Antibody Fv substitutions against a DUF6894 family protein

An exposed valine, set in a loop among acidic residues, marked the site on the target, a DUF6894 family protein from Bradyrhizobium sp. LHD-71. All structures and binding outcomes here came from a prediction model, and none was measured.

Target sequence: MPRYFFNVYNGTERHVDDVGEVLLGCREAWHEATISAGQSLRGLDGKLLLGSDWCMEVLDESGHKLYSLHVSATVHE

Starting antibody Fv: VH: QVQLVESGGGLVKPGGSLRLSCAASGFTFSDAVMNWVRQAPGKGLEWVGRIISNKGGVTTDHAAPVKGRFAISRDDSENTLYLQMNSLKTEDTAVYYCTTKLSIAGVPFFRTLDVWGQGTMVTVSS VL: DIQMTQSPSSLSASVGDRVTITCRAGQSVDFKLNWYQQKPGKAPKLLIYAADNLQSGVPSRFSGSGSGTDFTLTISSLQREDFATYYCQQGYSTYSFGGGTKVEIK

Residues were numbered sequentially along each chain, not by an antibody scheme. The valine, target V19, lay against heavy-chain V33, R50, I52 and R111. Beside it, target D18 formed salt bridges with heavy-chain R50 and R111, and target E21 with heavy-chain K101. Heavy-chain F109 and light-chain D30, F31 and D52 met a nearby target helix, while light-chain Y92 rested on target H15.

The first mutant, heavy-chain A105R in CDR-H3, was predicted to boost binding. The alanine had made no lasting contact, whereas the arginine formed a salt bridge with E32 on the target helix. Reaching that acid apparently outweighed the loss of packing between light-chain F31 and target S36. This mutant became the parent sequence, the best design so far and the base for further substitutions.

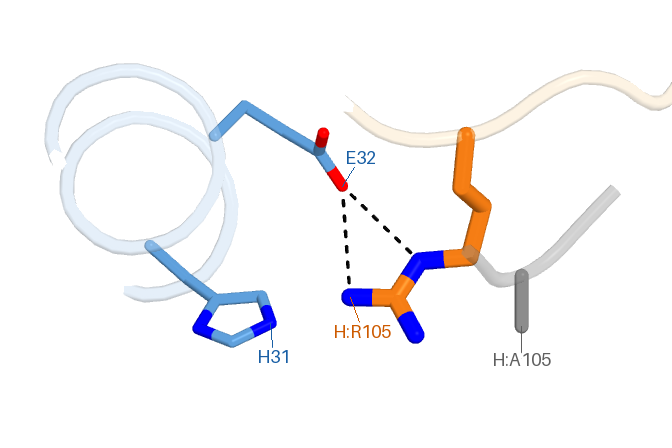
Heavy-chain A105R near target H31 and E32, with the old binder laid onto the new pose, the old side chain gray, the new one orange and target residues blue. Each close-up shows one of several predicted models, with close polar atoms joined by dashes; the text follows the consensus of the predictions, so the two can differ.

Combining heavy-chain K101L and G106R in CDR-H3 with light-chain Y92F in CDR-L3 was expected to hurt, and the mutant was dropped. Heavy-chain K101 had paired with target E21, the G106 backbone had hydrogen-bonded to target E32, and light-chain Y92 had bonded to target E13 and H15. The mutant could not be placed reliably. Losing the lysine charge or the tyrosine hydroxyl could have mattered, as could crowding at the glycine.

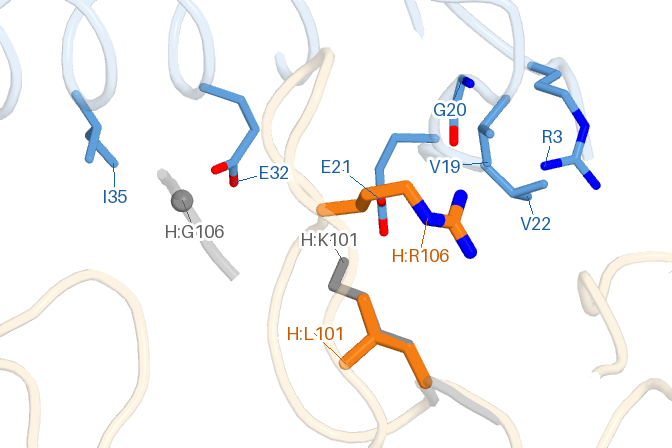
Heavy-chain G106R and K101L, laid onto the earlier pose, with target R3, V19, E21, E32 and their neighbors.

Heavy-chain F109G in CDR-H3 was predicted to boost binding and was carried forward. The phenylalanine had leaned on target F6 and S36, while the glycine instead made a backbone hydrogen bond to target E21. Removing the ring probably let the loop settle against the acid, a fit that seemed worth more than the aromatic packing.

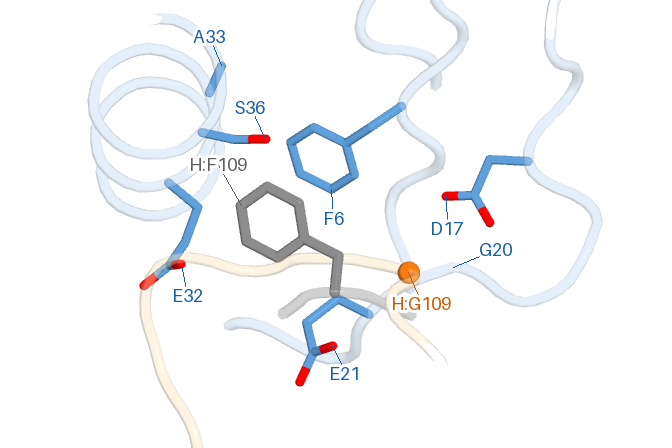
Heavy-chain F109G among target residues including F6, E21, E32 and S36.

In CDR-H1, heavy-chain V33W was predicted to diminish binding sharply. The valine had sat against target V19, and with tryptophan no dependable pose emerged. The space around V19 was probably too tight for an indole ring, however hydrophobic, and the parent sequence kept its valine.

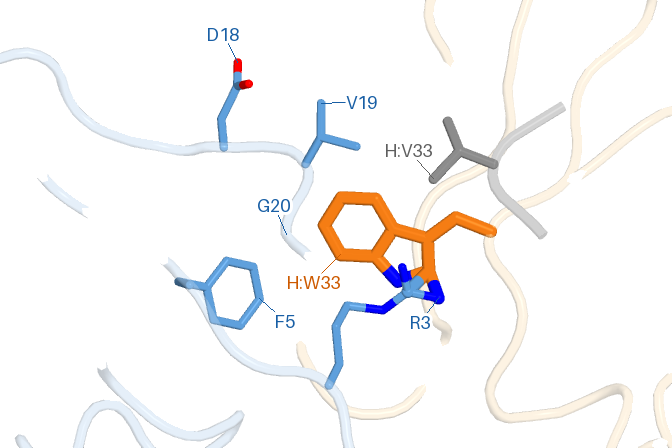
Heavy-chain V33W with target R3, F5, D18, V19 and G20.

Heavy-chain D31W, also in CDR-H1, was expected to hurt and was not kept. The tryptophan preserved the aspartate's backbone hydrogen bond to target R3 and its packing on V22, and it also reached target M1. Elsewhere, heavy-chain I52 came away from target R3, and heavy-chain P108 from target E32. The extra contact at the rim may have come at the price of a poorer overall fit.

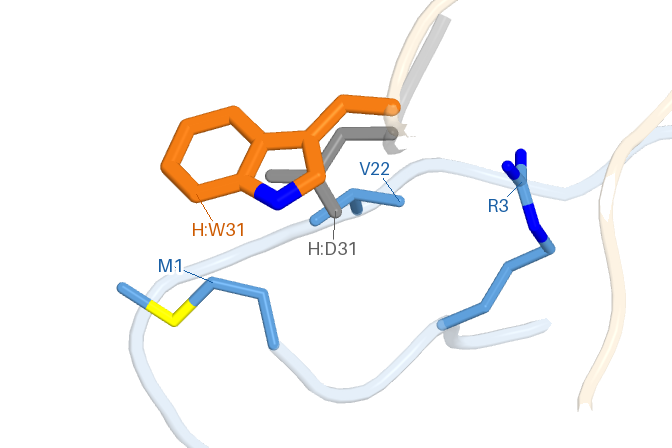
Heavy-chain D31W beside target M1, R3 and V22.

Heavy-chain R105E together with light-chain K32L in CDR-L1 was predicted to diminish binding greatly, so both were discarded. The arginine had held a salt bridge to target E32 and a hydrogen bond to target H31, while the lysine had only grazed target H15. The mutant's placement was too uncertain to read contacts from. A glutamate facing E32 would plausibly be repelled, though its effect was not separated from that of the leucine.

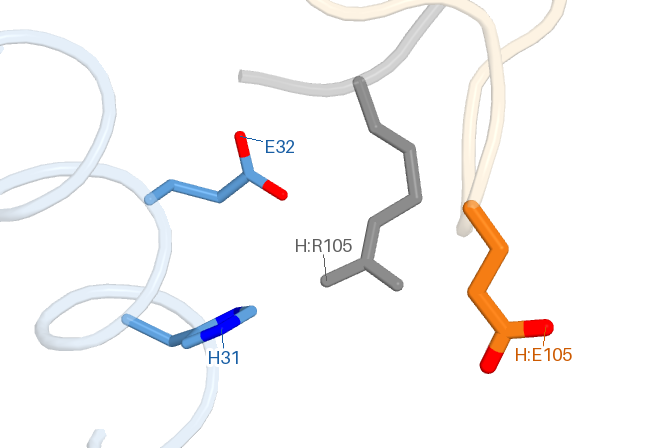
Heavy-chain R105E, laid onto the earlier pose, with target H31 and E32.

Heavy-chain I52L in CDR-H2 was expected to hurt badly. The isoleucine had nestled against target R3 and V19, and the leucine mutant gave no trustworthy pose. These side chains share a size but branch at different carbons, which suggested that the surface near V19 was sensitive to shape as well as hydrophobicity. Isoleucine stayed.

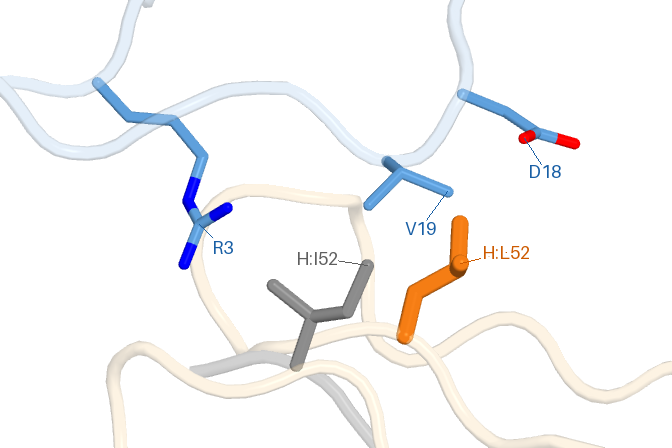
Heavy-chain I52L next to target R3, D18 and V19.

The pairing of heavy-chain R50Y in CDR-H2 with R111K in CDR-H3 was expected to help, and both entered the parent sequence. Each arginine had formed a salt bridge with target D18. The lysine maintained its bridge, while the tyrosine hydrogen-bonded to D18 and laid its ring against D18 and V19. Heavy-chain R105 also gained a salt bridge to target E21. A charge plus a polar ring may have suited this adjoining acid and valine better, but neither substitution was tested alone.

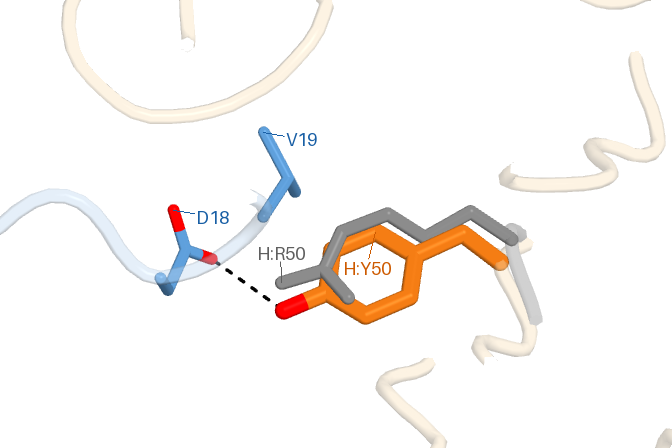
Heavy-chain R50Y with target D18 and V19.

Heavy-chain G106L with G109F was predicted to diminish binding severely, and both glycines were retained. The G106 backbone had bonded to target E32 and Q39, and the G109 backbone to target E21. In their place, leucine merely brushed E32 and phenylalanine lay against target F6, S36 and M56. Heavy-chain Y50 also lost its hold on D18, and R105 its bridge to E21. In line with the earlier F109G result, bulk here seemed to keep the CDR-H3 backbone from its partners.

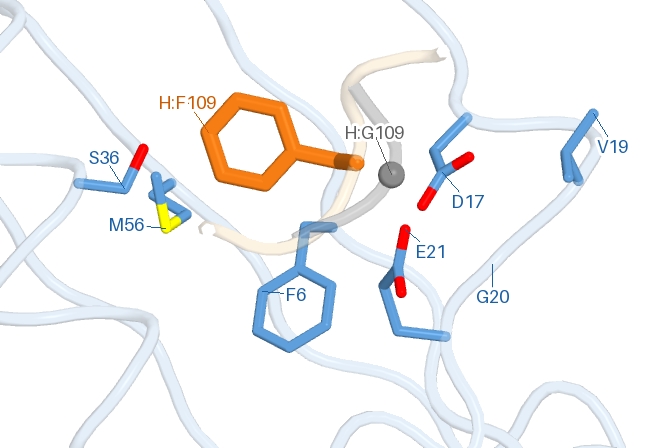
Heavy-chain G109F among target residues including F6, E21, S36 and M56.

Predicted binding was about the same with heavy-chain F110Q in CDR-H3. Neither side chain engaged the target steadily, which probably explained the tolerance. Heavy-chain G106 lost its bond to target Q39 and P108 its packing on target E21, without evident cost. The parent sequence was left as it was.

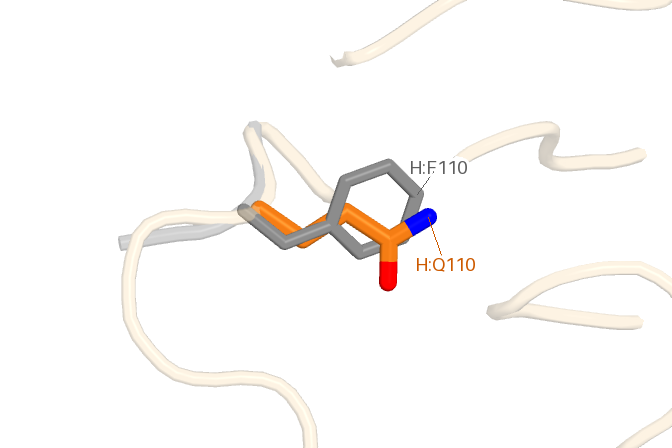
Heavy-chain F110Q, with no target residue near enough to draw.

Heavy-chain V107A, in the same loop, was expected neither to help nor to hurt and was not adopted. The valine had skimmed target E21, E32 and Q39, and the alanine still skimmed the acids, while light-chain D30 gained packing on target S40. The valine's methyl groups appeared to contribute little.

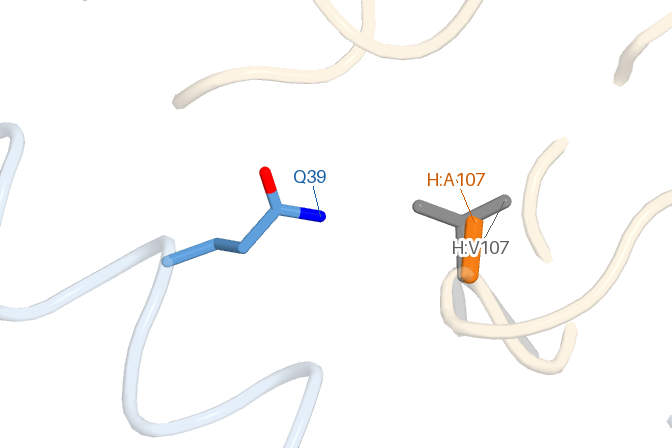
Heavy-chain V107A near target Q39.

Light-chain D30L and F31Q, made together in CDR-L1, were predicted to diminish binding and were set aside. The aspartate had hydrogen-bonded to target S40, and the phenylalanine had covered target Q39 and S40. Their replacements made only glancing contact, leucine with target N10 and glutamine with S40. Heavy-chain Y50 also lost packing on target D18, and G106 its bond to Q39. A looser hold on the helix was the likely cause.

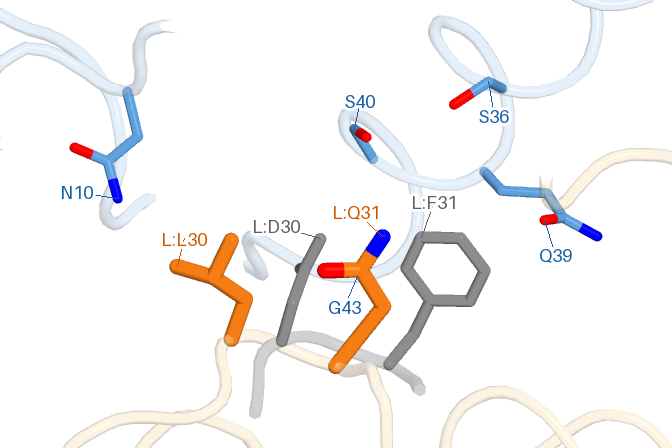
Light-chain F31Q and D30L with target N10, S36, Q39, S40 and G43.

Heavy-chain N54S in CDR-H2 left predicted binding essentially unchanged. Asparagine and serine both lay just within reach of target E61, so exchanging these small polar residues seemed to offer little to gain or lose. The parent sequence kept asparagine.

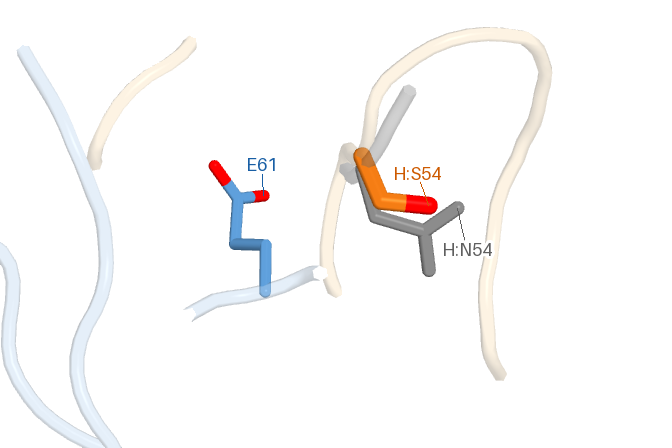
Heavy-chain N54S beside target E61.

A mutant carrying heavy-chain L102P and R105A in CDR-H3 was expected to hurt and was not taken forward. Position 102 had no stable target contact either way, but the alanine gave up the arginine's salt bridge to target E21. Heavy-chain G106 lost its bonds to target E32 and Q39, and P108 left target F6. New contacts, from heavy-chain D31 to target M1 and from heavy-chain I104 to target V22 and L23, did not compensate. The missing charge fitted the earlier results at 105, although proline may also have reshaped the loop.

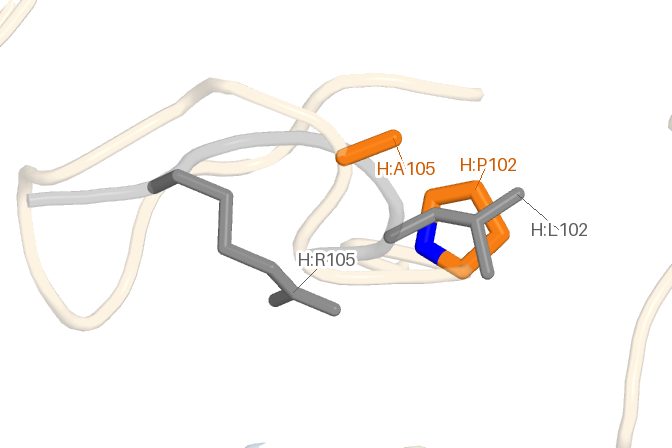
Heavy-chain R105A and L102P, with the old binder laid onto the new pose and no target residue near enough to draw.

Heavy-chain G57D in CDR-H2, heavy-chain T112I in CDR-H3 and light-chain F31L were jointly predicted to boost binding, and all joined the parent sequence. Neither heavy-chain position touched the target consistently, before or after. At light-chain 31, packing shifted along the helix from target Q39 and S40 to Q39 and G43. Heavy-chain K55 gained a salt bridge to target E61, and light-chain K32 a hydrogen bond to target H15. Heavy-chain Y50 lost packing on target D18, but the like charge of heavy-chain D61 no longer sat close to that acid. The benefit may have come from a general resettling that could not be assigned to any one substitution.

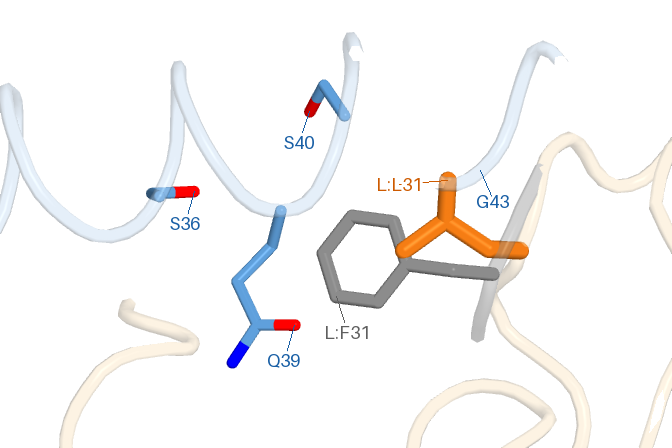
Light-chain F31L with target S36, Q39, S40 and G43.

Heavy-chain V107A, repeated on this parent sequence, again made no appreciable difference to predicted binding. A faint contact with target Q39 disappeared, those with E21 and E32 remained, and light-chain D30 picked up a hydrogen bond to target N10. Valine was retained, though its side chain again looked dispensable.

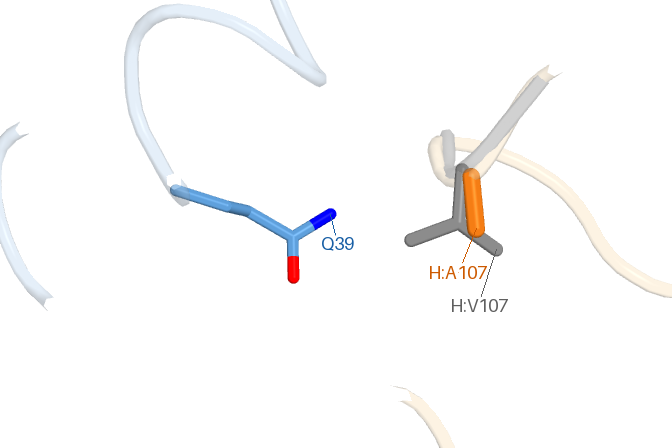
Heavy-chain V107A alongside target Q39.

Light-chain Y92K was expected to hurt greatly and was rejected. The tyrosine had hydrogen-bonded to target E13, rested on target H15 and bonded to it through the backbone. The lysine formed a salt bridge with E13 but let go of H15. Losses spread to heavy-chain P108 on target E32, heavy-chain G109 on target E21 and light-chain N53 on target Q39. A new charge pair apparently could not replace a ring that helped seat the antibody.

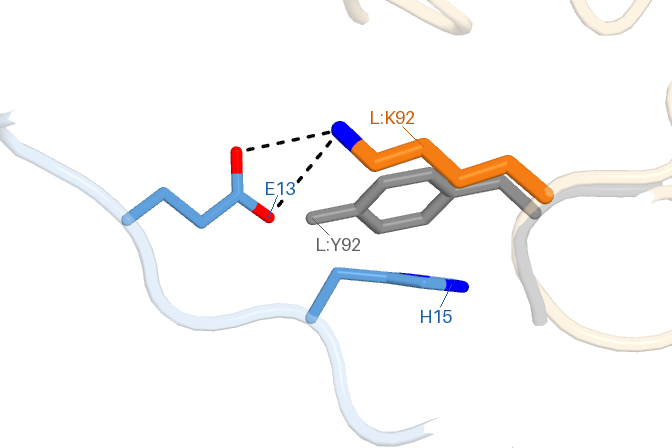
Light-chain Y92K with target E13 and H15.

The best design overall carried heavy-chain R50Y, G57D, A105R, F109G, R111K and T112I with light-chain F31L. It was predicted to bind far better than the starting Fv, and its interface was modelled with confidence.

Final sequence: VH: QVQLVESGGGLVKPGGSLRLSCAASGFTFSDAVMNWVRQAPGKGLEWVGYIISNKGDVTTDHAAPVKGRFAISRDDSENTLYLQMNSLKTEDTAVYYCTTKLSIRGVPGFKILDVWGQGTMVTVSS VL: DIQMTQSPSSLSASVGDRVTITCRAGQSVDLKLNWYQQKPGKAPKLLIYAADNLQSGVPSRFSGSGSGTDFTLTISSLQREDFATYYCQQGYSTYSFGGGTKVEIK

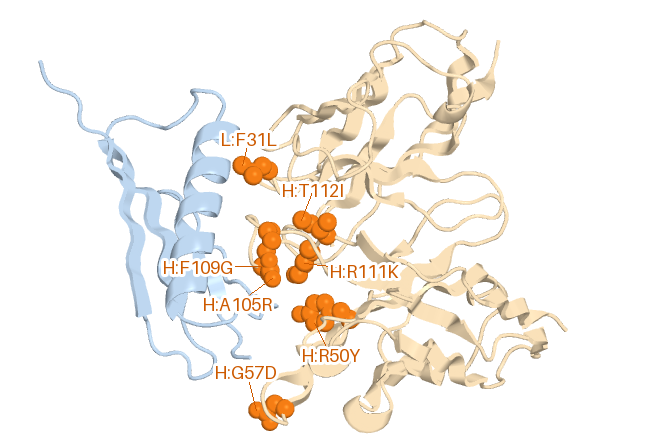
The whole final complex, with the target pale blue, the binder pale orange and side chains that differ from the start as orange spheres.

Taken together, the predictions favored a close fit around target V19, with beta-branched heavy-chain V33 and I52 beside the ring of Y50. They favored positive side chains opposite the target's acids: heavy-chain K111 at D18, K101 at E21, R105 near E32 and E21, and K55 at E61, although only R105 was tested alone. In CDR-H3 they favored glycine at 109, and probably at 106, for backbone hydrogen bonds on either side of the packed P108. On the light chain they favored tyrosine at 92 against target E13 and H15 and, on the evidence of combined substitutions, a hydrophobic residue at 31 against the helix. Heavy-chain 54, 107 and 110 tolerated the replacements tried. The changes to avoid, by these predictions, were tryptophan at heavy-chain 31 or 33, altered branching at 52, bulk at the CDR-H3 glycines, loss or reversal of the charge at 105, and trading the light-chain Y92 ring for a salt bridge.